The target is a bacterial SCP2 domain-containing protein.

Target sequence: MAVDIKKLFNEELPAALAKNAEDAKTIGAKYQMNVTGEGEWNIDVTSTGPSCKPGTADADCTMTIAAEDFQKLIENPQANGMQLFFAGKLKVTGNQMLAMKLQKLFSYK

Starting nanobody, numbered sequentially along the chain: QWQLVESGGGLVQAGGSLRLSCTASGFALSDYITGWYRQTAGNEREWVALITTDGTTNYADSVKGRFTISRDNAKNTVYLQMNSLKPEDTAVYYCTALRMSKYEPPERYWGQGTPVTVSS

Predicted complex (target, then binder):
Amino acid sequence: MAVDIKKLFNEELPAALAKNAEDAKTIGAKYQMNVTGEGEWNIDVTSTGPSCKPGTADADCTMTIAAEDFQKLIENPQANGMQLFFAGKLKVTGNQMLAMKLQKLFSYK
Amino acid sequence: QWQLVESGGGLVQAGGSLRLSCTASGFALSDYITGWYRQTAGNEREWVALITTDGTTNYADSVKGRFTISRDNAKNTVYLQMNSLKPEDTAVYYCTALRMSKYEPPERYWGQGTPVTVSS
């Protein structure tokens, strides 16, 4: 089943981060997620967060991915994330080592 | 000066096995995500397998259960064991290594390729 990407970032992730705020903040970074064809979101899991807001802002790790590839990423971030990065379909700028925290970031409920 | 050198390619009958090797010089493979791509004539390179710095492996669906990637850090070599080969596996196989960085672009190295032909 395809994930509703706008609902994920606008509703589900902000709520999940708020419920898990202390653990989420241990990630200690700001992420920019650019999903081509869907939108852009800035995710703050530092002490000034947690938050997930539409738009573009400063980030430690900026990730750009097409919507169809994002569907594969979110299905299994650990298994598919590395392959998408290795293939150049998940483009990462800034601190690329922070992309390894994507499994944790999307694991919150 | 860095180098990735593939070996072990050749002609094999369907159902057979080959073991490809890729040896690095000038850098330690243990610091890199390493993997294999393959390319048939007129097509783009297709991902086959990868092994991460911590040893986690991943495979394309078309080769799962038949191919195994492994690494020997003492020999600075990554291997691709290819079993139950099919004519569809005929390609030039390329070794590649990629390291994440805080800087763009990430470091990526390619070998020159080793041809594999699987006859029916």
């Amino acid at each position: 089943m395809a994930v509703d990407i706008k609902k994920l970032f606008n509703e589900e992730l902000p709520a999940a981060l708020a419920k898990n705020a202390e653990d989420a903040k241990t990630i200690g970074a700001k992420y920019q997620m650019n999903v081509t064809g869907e939108g852009e979101w800035n995710i703050d899991v530092t002490s000034t967060g947690p938050s997930c807001k539409p738009g573009t802002a400063d980030a430690d790790c900026t990730m750009t991915i097409a919507a169809e590839d994002f569907q594969k990423l979110i299905e299994n971030p650990q298994a598919n994330g590395m392959q998408l990065f290795f293939a150049g379909k998940l483009k990462v700028t800034g601190n690329q080592m922070l992309a390894m925290k994507l499994q944790k970031l999307f694991s919150y409920k | 000066q860095w180098q990735l050198v593939e070996s072990g390619g050749g002609l094999v009958q369907a159902g057979g096995s080959l073991r490809l090797s890729c040896t690095a010089s000038g850098f330690a493979l243990s610091d890199y995500i390493t993997g294999w791509y393959r390319q048939t004539a007129g097509n783009e390179r297709e991902w086959v397998a990868l092994i991460t710095t911590d040893g986690t492996t991943n495979y394309a669906d078309s080769v799962k259960g038949r191919f195994t990637i492994s690494r020997d850090n003492a020999k600075n070599t990554v291997y691709l064991q290819m079993n139950s080969l099919k004519p569809e596996d005929t390609a030039v196989y390329y070794c590649t290594a990629l390291r994440m960085s805080k800087y763009e672009p990430p470091e990526r190295y390619w070998g020159q390729g080793t041809p594999v032909t699987v006859s029916s």

All structures and effects on binding here are computational predictions, not measurements.

What's the predicted binding outcome of p.Gly35Ile with p.Arg108Phe in the binder?

Result: A large reduction. In the template, the best design so far, CDR3 Arg108 rests against target Phe86 and hydrogen-bonds to its backbone, while CDR1 Gly35 grazes it. The mutant has no reliable pose. Phenylalanine cannot make that side-chain bond, and isoleucine may crowd the site, but their effects cannot be separated.

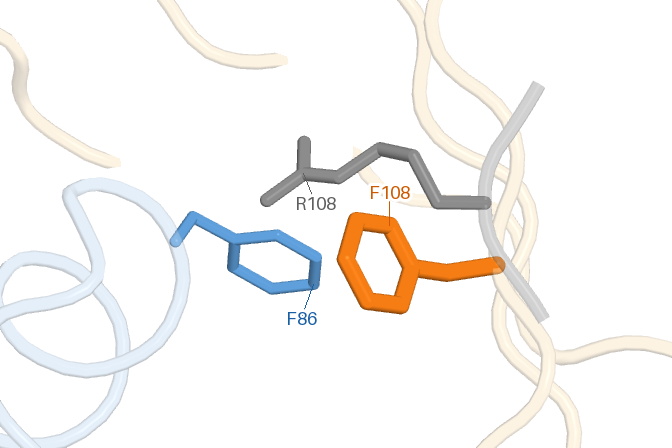
Binder p.Arg108Phe beside target Phe86, with the old side chain gray, the new one orange and the target blue. In every panel, a dashed line is a polar contact in that particular model; the text counts only contacts that most of the models share.

Is complex formation predicted to be favoured or disfavoured by p.Asp31Glu?

Result: Neither; it is about the same. Neither acidic side chain at this CDR1 position keeps steady contact with the target, so the extra length probably matters little. Asp31 stays.

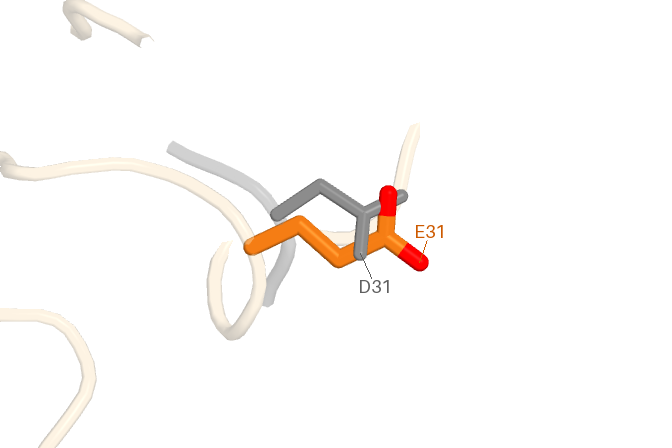
Binder p.Asp31Glu, with no target residue near enough to draw.

Is this binder improved, in the prediction, by p.Thr34Ser?

Result: It appears not; little changes. With or without its methyl group, this CDR1 residue only brushes target Phe86. A backbone-to-backbone hydrogen bond appears between binder Ser101 and target Gln96 without evident benefit, and the template stands.

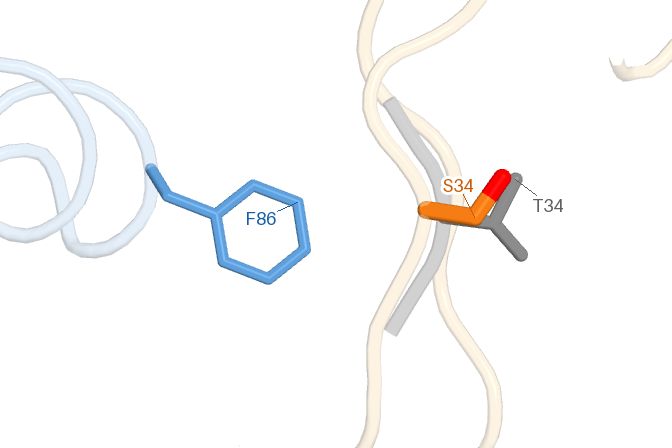
Binder p.Thr34Ser beside target Phe86.

Should p.Met100Arg go into the affinity-maturation round?

Result: Yes; it is predicted to boost binding greatly, and this mutant becomes the template. The binder's CDR3 methionine lies against target Met82, Phe85, Gln96, Met97 and Met100. Arginine keeps only target Met82 and Met100, and the pose shifts.

In the binder's framework, Tyr37 gains a hydrogen bond to the backbone of target Gly88, and Trp47 trades target Gln83 for Ala87 and Lys89. Binder Ser101 loses its bond to target Gln96. Arginine can lay its hydrocarbon stem against methionines while its charged tip seeks water, which may encourage a pose that engages the framework better.

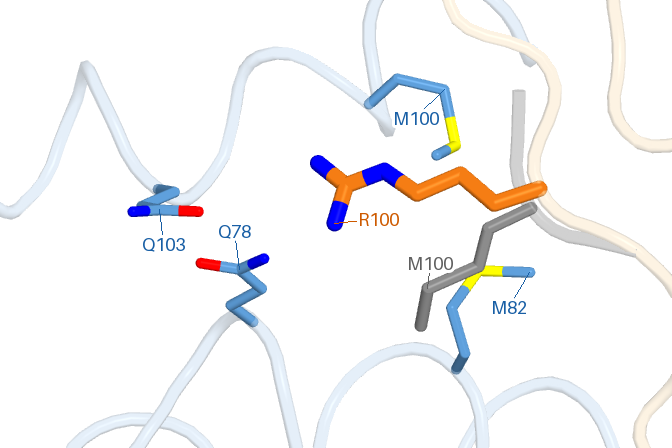
Binder p.Met100Arg near target Gln78, Met82, Met100 and Gln103, with the old binder overlaid on the new pose.

What's the computed binding outcome of p.Gly35Ile with p.Ala97Leu?

Result: A steep reduction, so both are dropped. The template's small Gly35 and Ala97 only skim target Phe86, and the mutant cannot be placed with confidence. There may be too little room for one or both branched replacements.

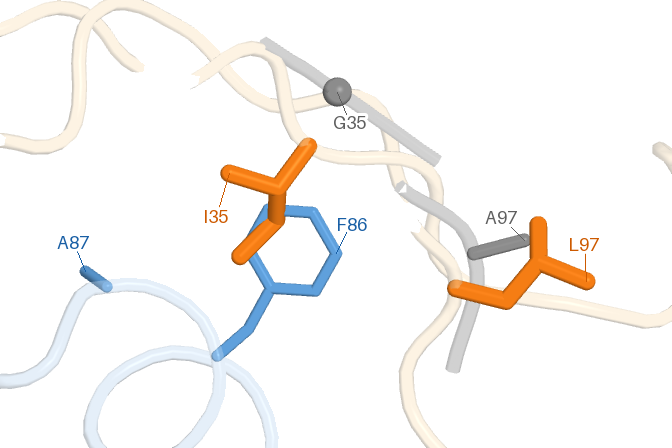
Binder p.Gly35Ile and p.Ala97Leu overlaid on the template's pose, near target Phe86 and Ala87.

Is modelled complex formation favoured or disfavoured by p.Ala97Tyr?

Result: Neither. Tyrosine, like alanine, hardly meets target Phe86, so this CDR3 position seems to tolerate bulk without using it. New contacts elsewhere, including a hydrogen bond from binder Arg108 to the backbone of target Phe85, bring no clear gain. Ala97 stays.

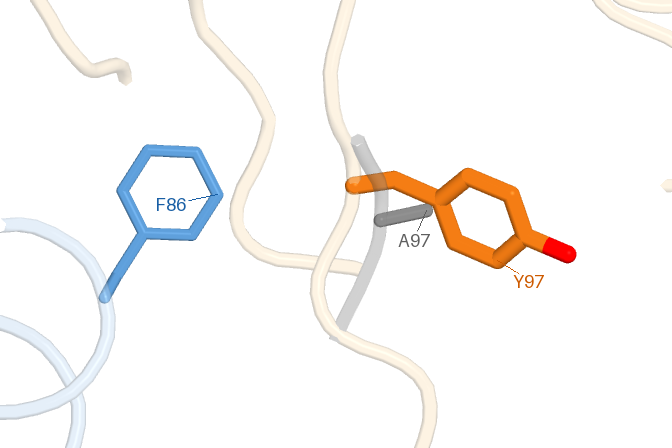
Binder p.Ala97Tyr beside target Phe86.

Is this binder improved by p.Ile33Val with p.Leu98Phe?

Result: It appears not; predicted binding worsens sharply. Binder Ile33 and Leu98 both press against target Met82 and Phe86, and Leu98 also reaches target Phe85. Shortening one while giving the other a rigid ring may spoil this hydrophobic fit. No dependable pose emerges, and neither mutation is kept.

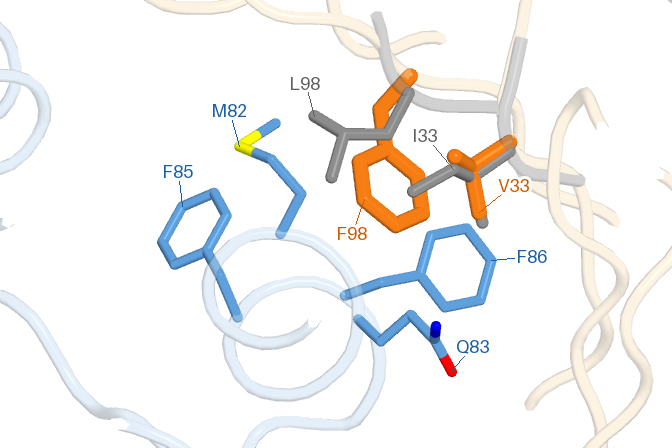
Binder p.Leu98Phe and p.Ile33Val overlaid on the template's pose, near target Met82, Gln83, Phe85 and Phe86.

Should p.Thr34Val with p.Arg108Leu go into affinity maturation?

Result: No; the pair is expected to undermine binding severely. Binder Thr34 is marginal to target Phe86, whereas Arg108 both contacts it and bonds to its backbone. Leucine cannot supply that bond, a plausible reason why the mutant lacks a convincing pose, though valine may contribute.

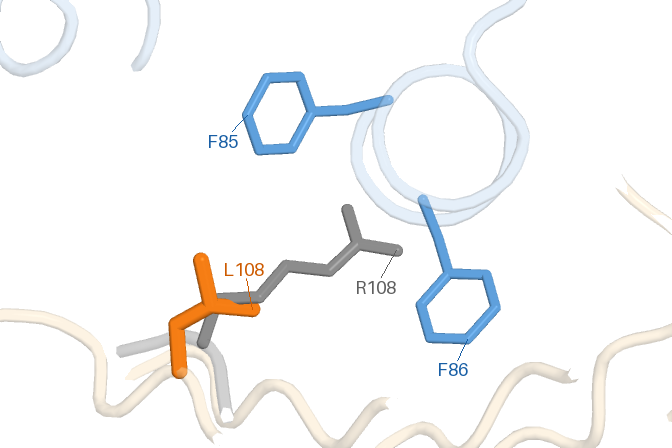
Binder p.Arg108Leu overlaid on the template's pose, near target Phe85 and Phe86.

What's the predicted binding outcome of p.Arg100Met with p.Pro106Ser?

Result: A large reduction, so the template holds. Methionine recovers target Phe85, Gln96 and Met97, but the pose moves, parting binder Tyr37 from target Gly88 and binder Trp47 from target Lys89. In CDR3, Pro106 sits against target Phe85 and Met100, whereas the polar serine merely grazes target Gln96. Either set of losses could matter.

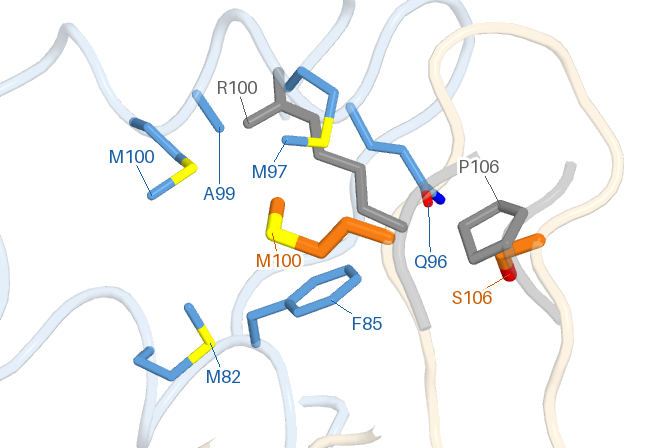
Binder p.Arg100Met and p.Pro106Ser near target Met82, Phe85, Gln96, Met97 and Met100, with the old binder overlaid on the new pose.

Is complex formation expected to be favoured or disfavoured by p.Thr52His?

Result: Disfavoured, so Thr52 stays. Both side chains at this CDR2 position lie against target Gln83, and the contacts do not explain the decline.

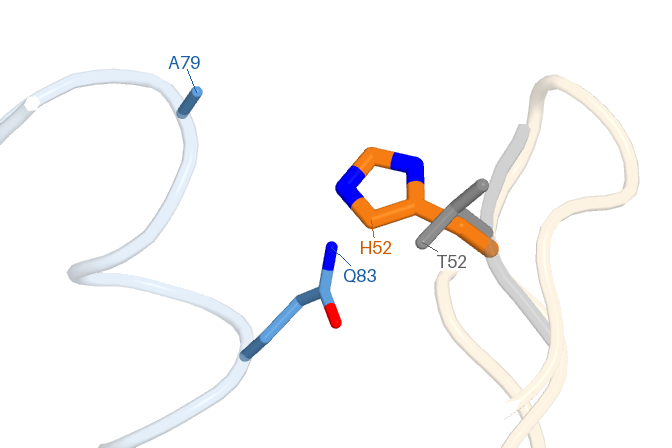
Binder p.Thr52His beside target Ala79 and Gln83.

Is this binder improved by p.Asn58Thr?

Result: It appears not; computed binding hardly moves. Either small polar residue at this CDR2 position just skims target Gln83. Binder Ile33 and Arg100 pick up target Gln83 and Gln78, respectively, to no clear advantage, and Asn58 remains.

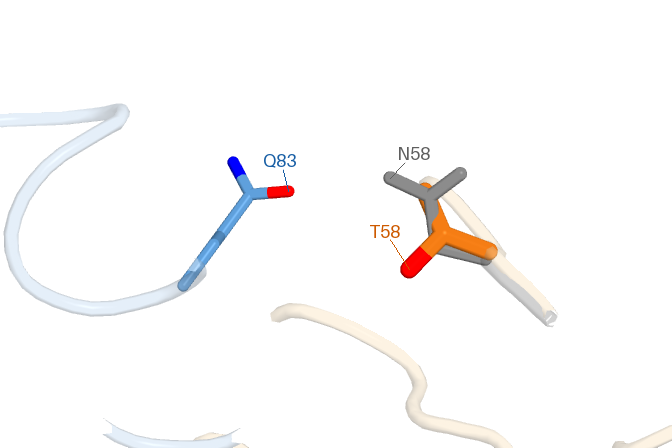
Binder p.Asn58Thr beside target Gln83.

Should p.Thr52Leu with p.Arg99Trp enter the affinity-maturation round?

Result: No; modelled binding is far weaker. In the template, Thr52 leans on target Gln83 and Arg99 scarcely reaches target Met82. The mutant has no trustworthy pose. Bulky hydrophobic groups may fit poorly in place of these polar ones, but neither mutation can be blamed alone.

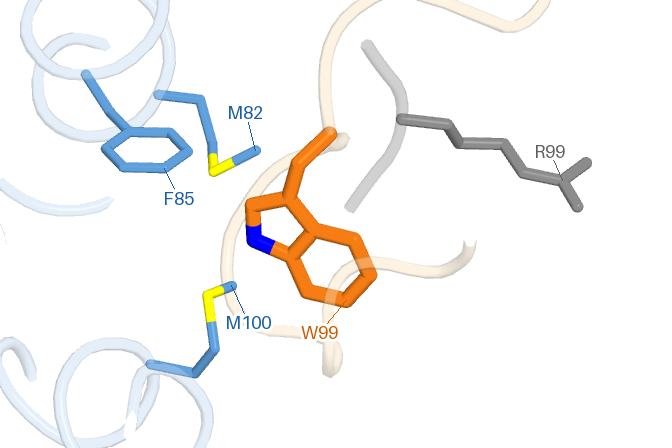
Binder p.Arg99Trp overlaid on the template's pose, near target Met82, Phe85 and Met100.

What's the modelled binding outcome of p.Thr34Ser with p.Glu104Gly?

Result: An improvement, and both join the template. Before and after, binder positions 34 and 104 only brush target Phe86 and Met97, respectively. Elsewhere, binder Ile33 gains target Gln83, binder Pro106 gains target Gln96, and binder Pro105 leaves target Met97. Glycine's flexibility may let CDR3 settle differently. However, serine's neutral showing comes from an earlier template, so the credit belongs to the pair.

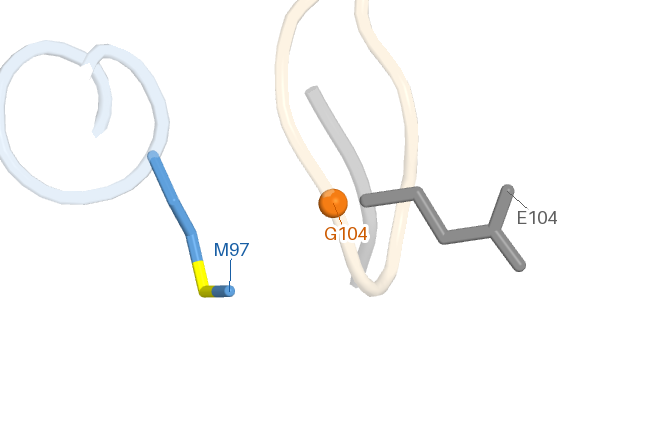
Binder p.Glu104Gly beside target Met97.

Is predicted complex formation favoured or disfavoured by p.Leu98Gln?

Result: Strongly disfavoured, so Leu98 stays. This binder leucine nestles against target Met82, Phe85 and Phe86, and with glutamine no reliable pose is found. Burying a polar amide among those nonpolar side chains probably costs hydrogen bonds to water without replacing them.

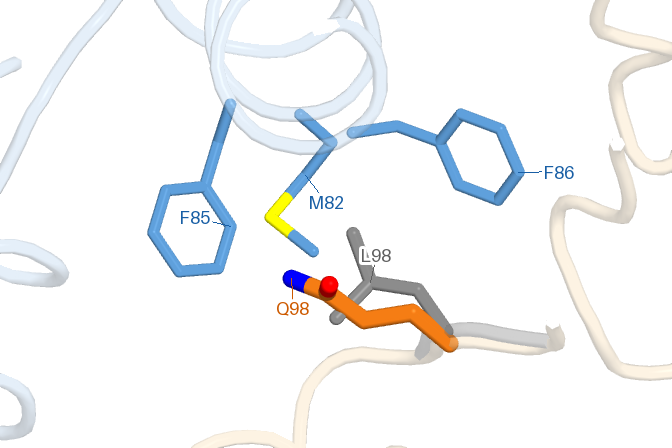
Binder p.Leu98Gln overlaid on the template's pose, near target Met82, Phe85 and Phe86.

Is this binder improved by p.Ile33Phe with p.Arg100Val?

Result: It appears not; expected binding falls steeply, and both are discarded. Binder Ile33 fits against target Met82, Gln83 and Phe86, while binder Arg100 spans target Met82 and Met100. The mutant's placement is uncertain. Phenylalanine may be too bulky, valine too short, or both.

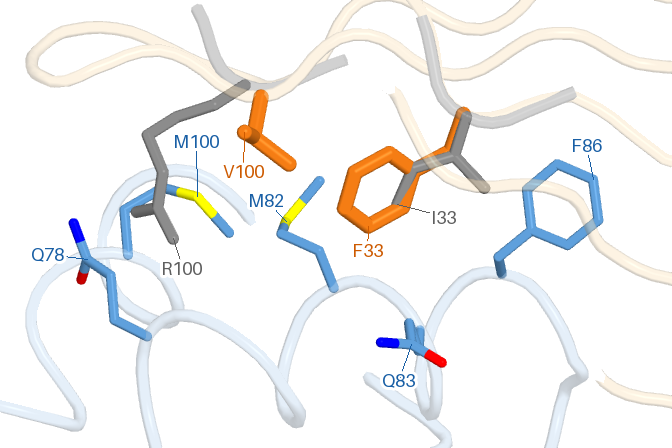
Binder p.Arg100Val and p.Ile33Phe overlaid on the template's pose, near target Gln78, Met82, Gln83, Phe86 and Met100.

Should p.Arg100Met alone go into affinity maturation?

Result: No; it is predicted to weaken binding greatly. Methionine again touches more target residues than arginine, yet the pose shifts, and binder Tyr37 and Trp47 lose target Gly88 and Lys89, respectively. Tyr37 bonds to the backbone of target Ala87 instead. This suggests that arginine's value lies in how it seats the whole binder.

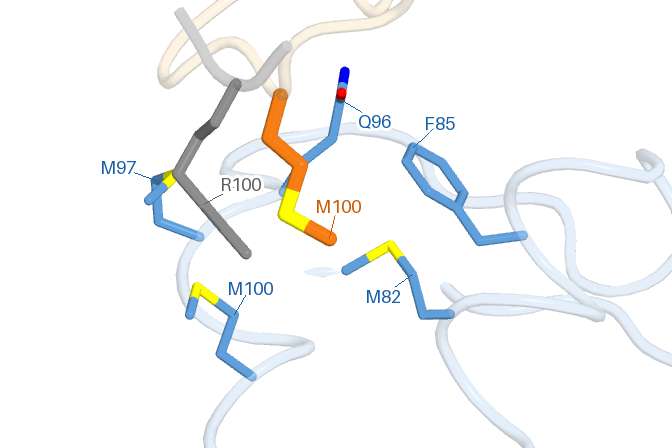
Binder p.Arg100Met near target Met82, Phe85, Gln96, Met97 and Met100, with the old binder overlaid on the new pose.

What's the computed binding outcome of p.Gly35Ala?

Result: A large reduction, so Gly35 stays. Although this binder glycine scarcely touches target Phe86, one added methyl group leaves no credible pose. Having no side chain probably makes room for the target's ring, which also fits both mutants carrying isoleucine here.

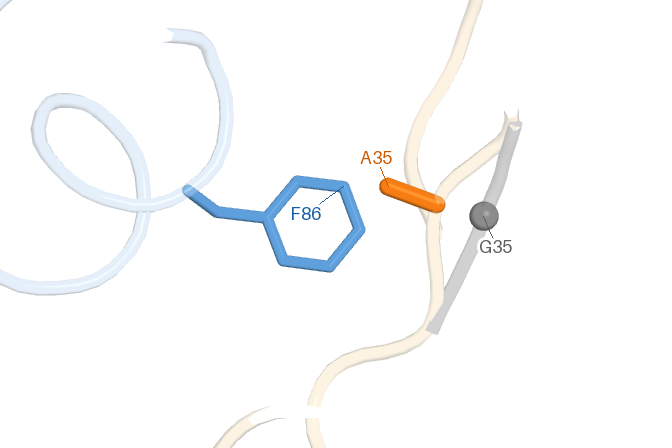
Binder p.Gly35Ala overlaid on the template's pose, near target Phe86.

The best design carries p.Thr34Ser, p.Met100Arg and p.Glu104Gly. Its interface is confidently modelled, and it is predicted to bind far better than the starting nanobody.

Final sequence: QWQLVESGGGLVQAGGSLRLSCTASGFALSDYISGWYRQTAGNEREWVALITTDGTTNYADSVKGRFTISRDNAKNTVYLQMNSLKPEDTAVYYCTALRRSKYGPPERYWGQGTPVTVSS

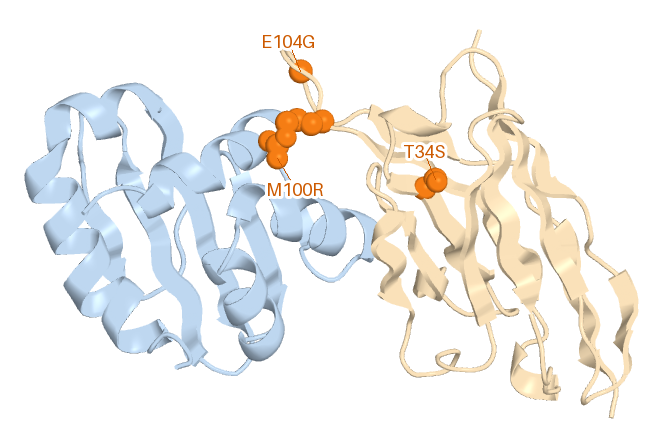
The final complex, with the target pale blue, the binder pale orange and side chains that differ from the start as orange spheres.

So what does this target want? The predictions favour a binder that surrounds target Phe86 with Ile33, Tyr37, Trp47, Leu50, Thr96, Leu98 and Arg108. Aliphatic side chains at binder positions 33 and 98 suit the hydrophobic patch, while Tyr37 and Arg108 supply hydrogen bonds to the target's backbone. They also favour binder Arg100 against target Met82 and Met100, binder Pro106 against target Phe85, and Ser34 together with Gly104.

In the binder, the predictions argue against a side chain at 35, histidine at 52, a polar amide at 98 and methionine at 100. Replacing Ile33, Pro106 or Arg108 also looks risky, although that evidence comes only from paired mutations.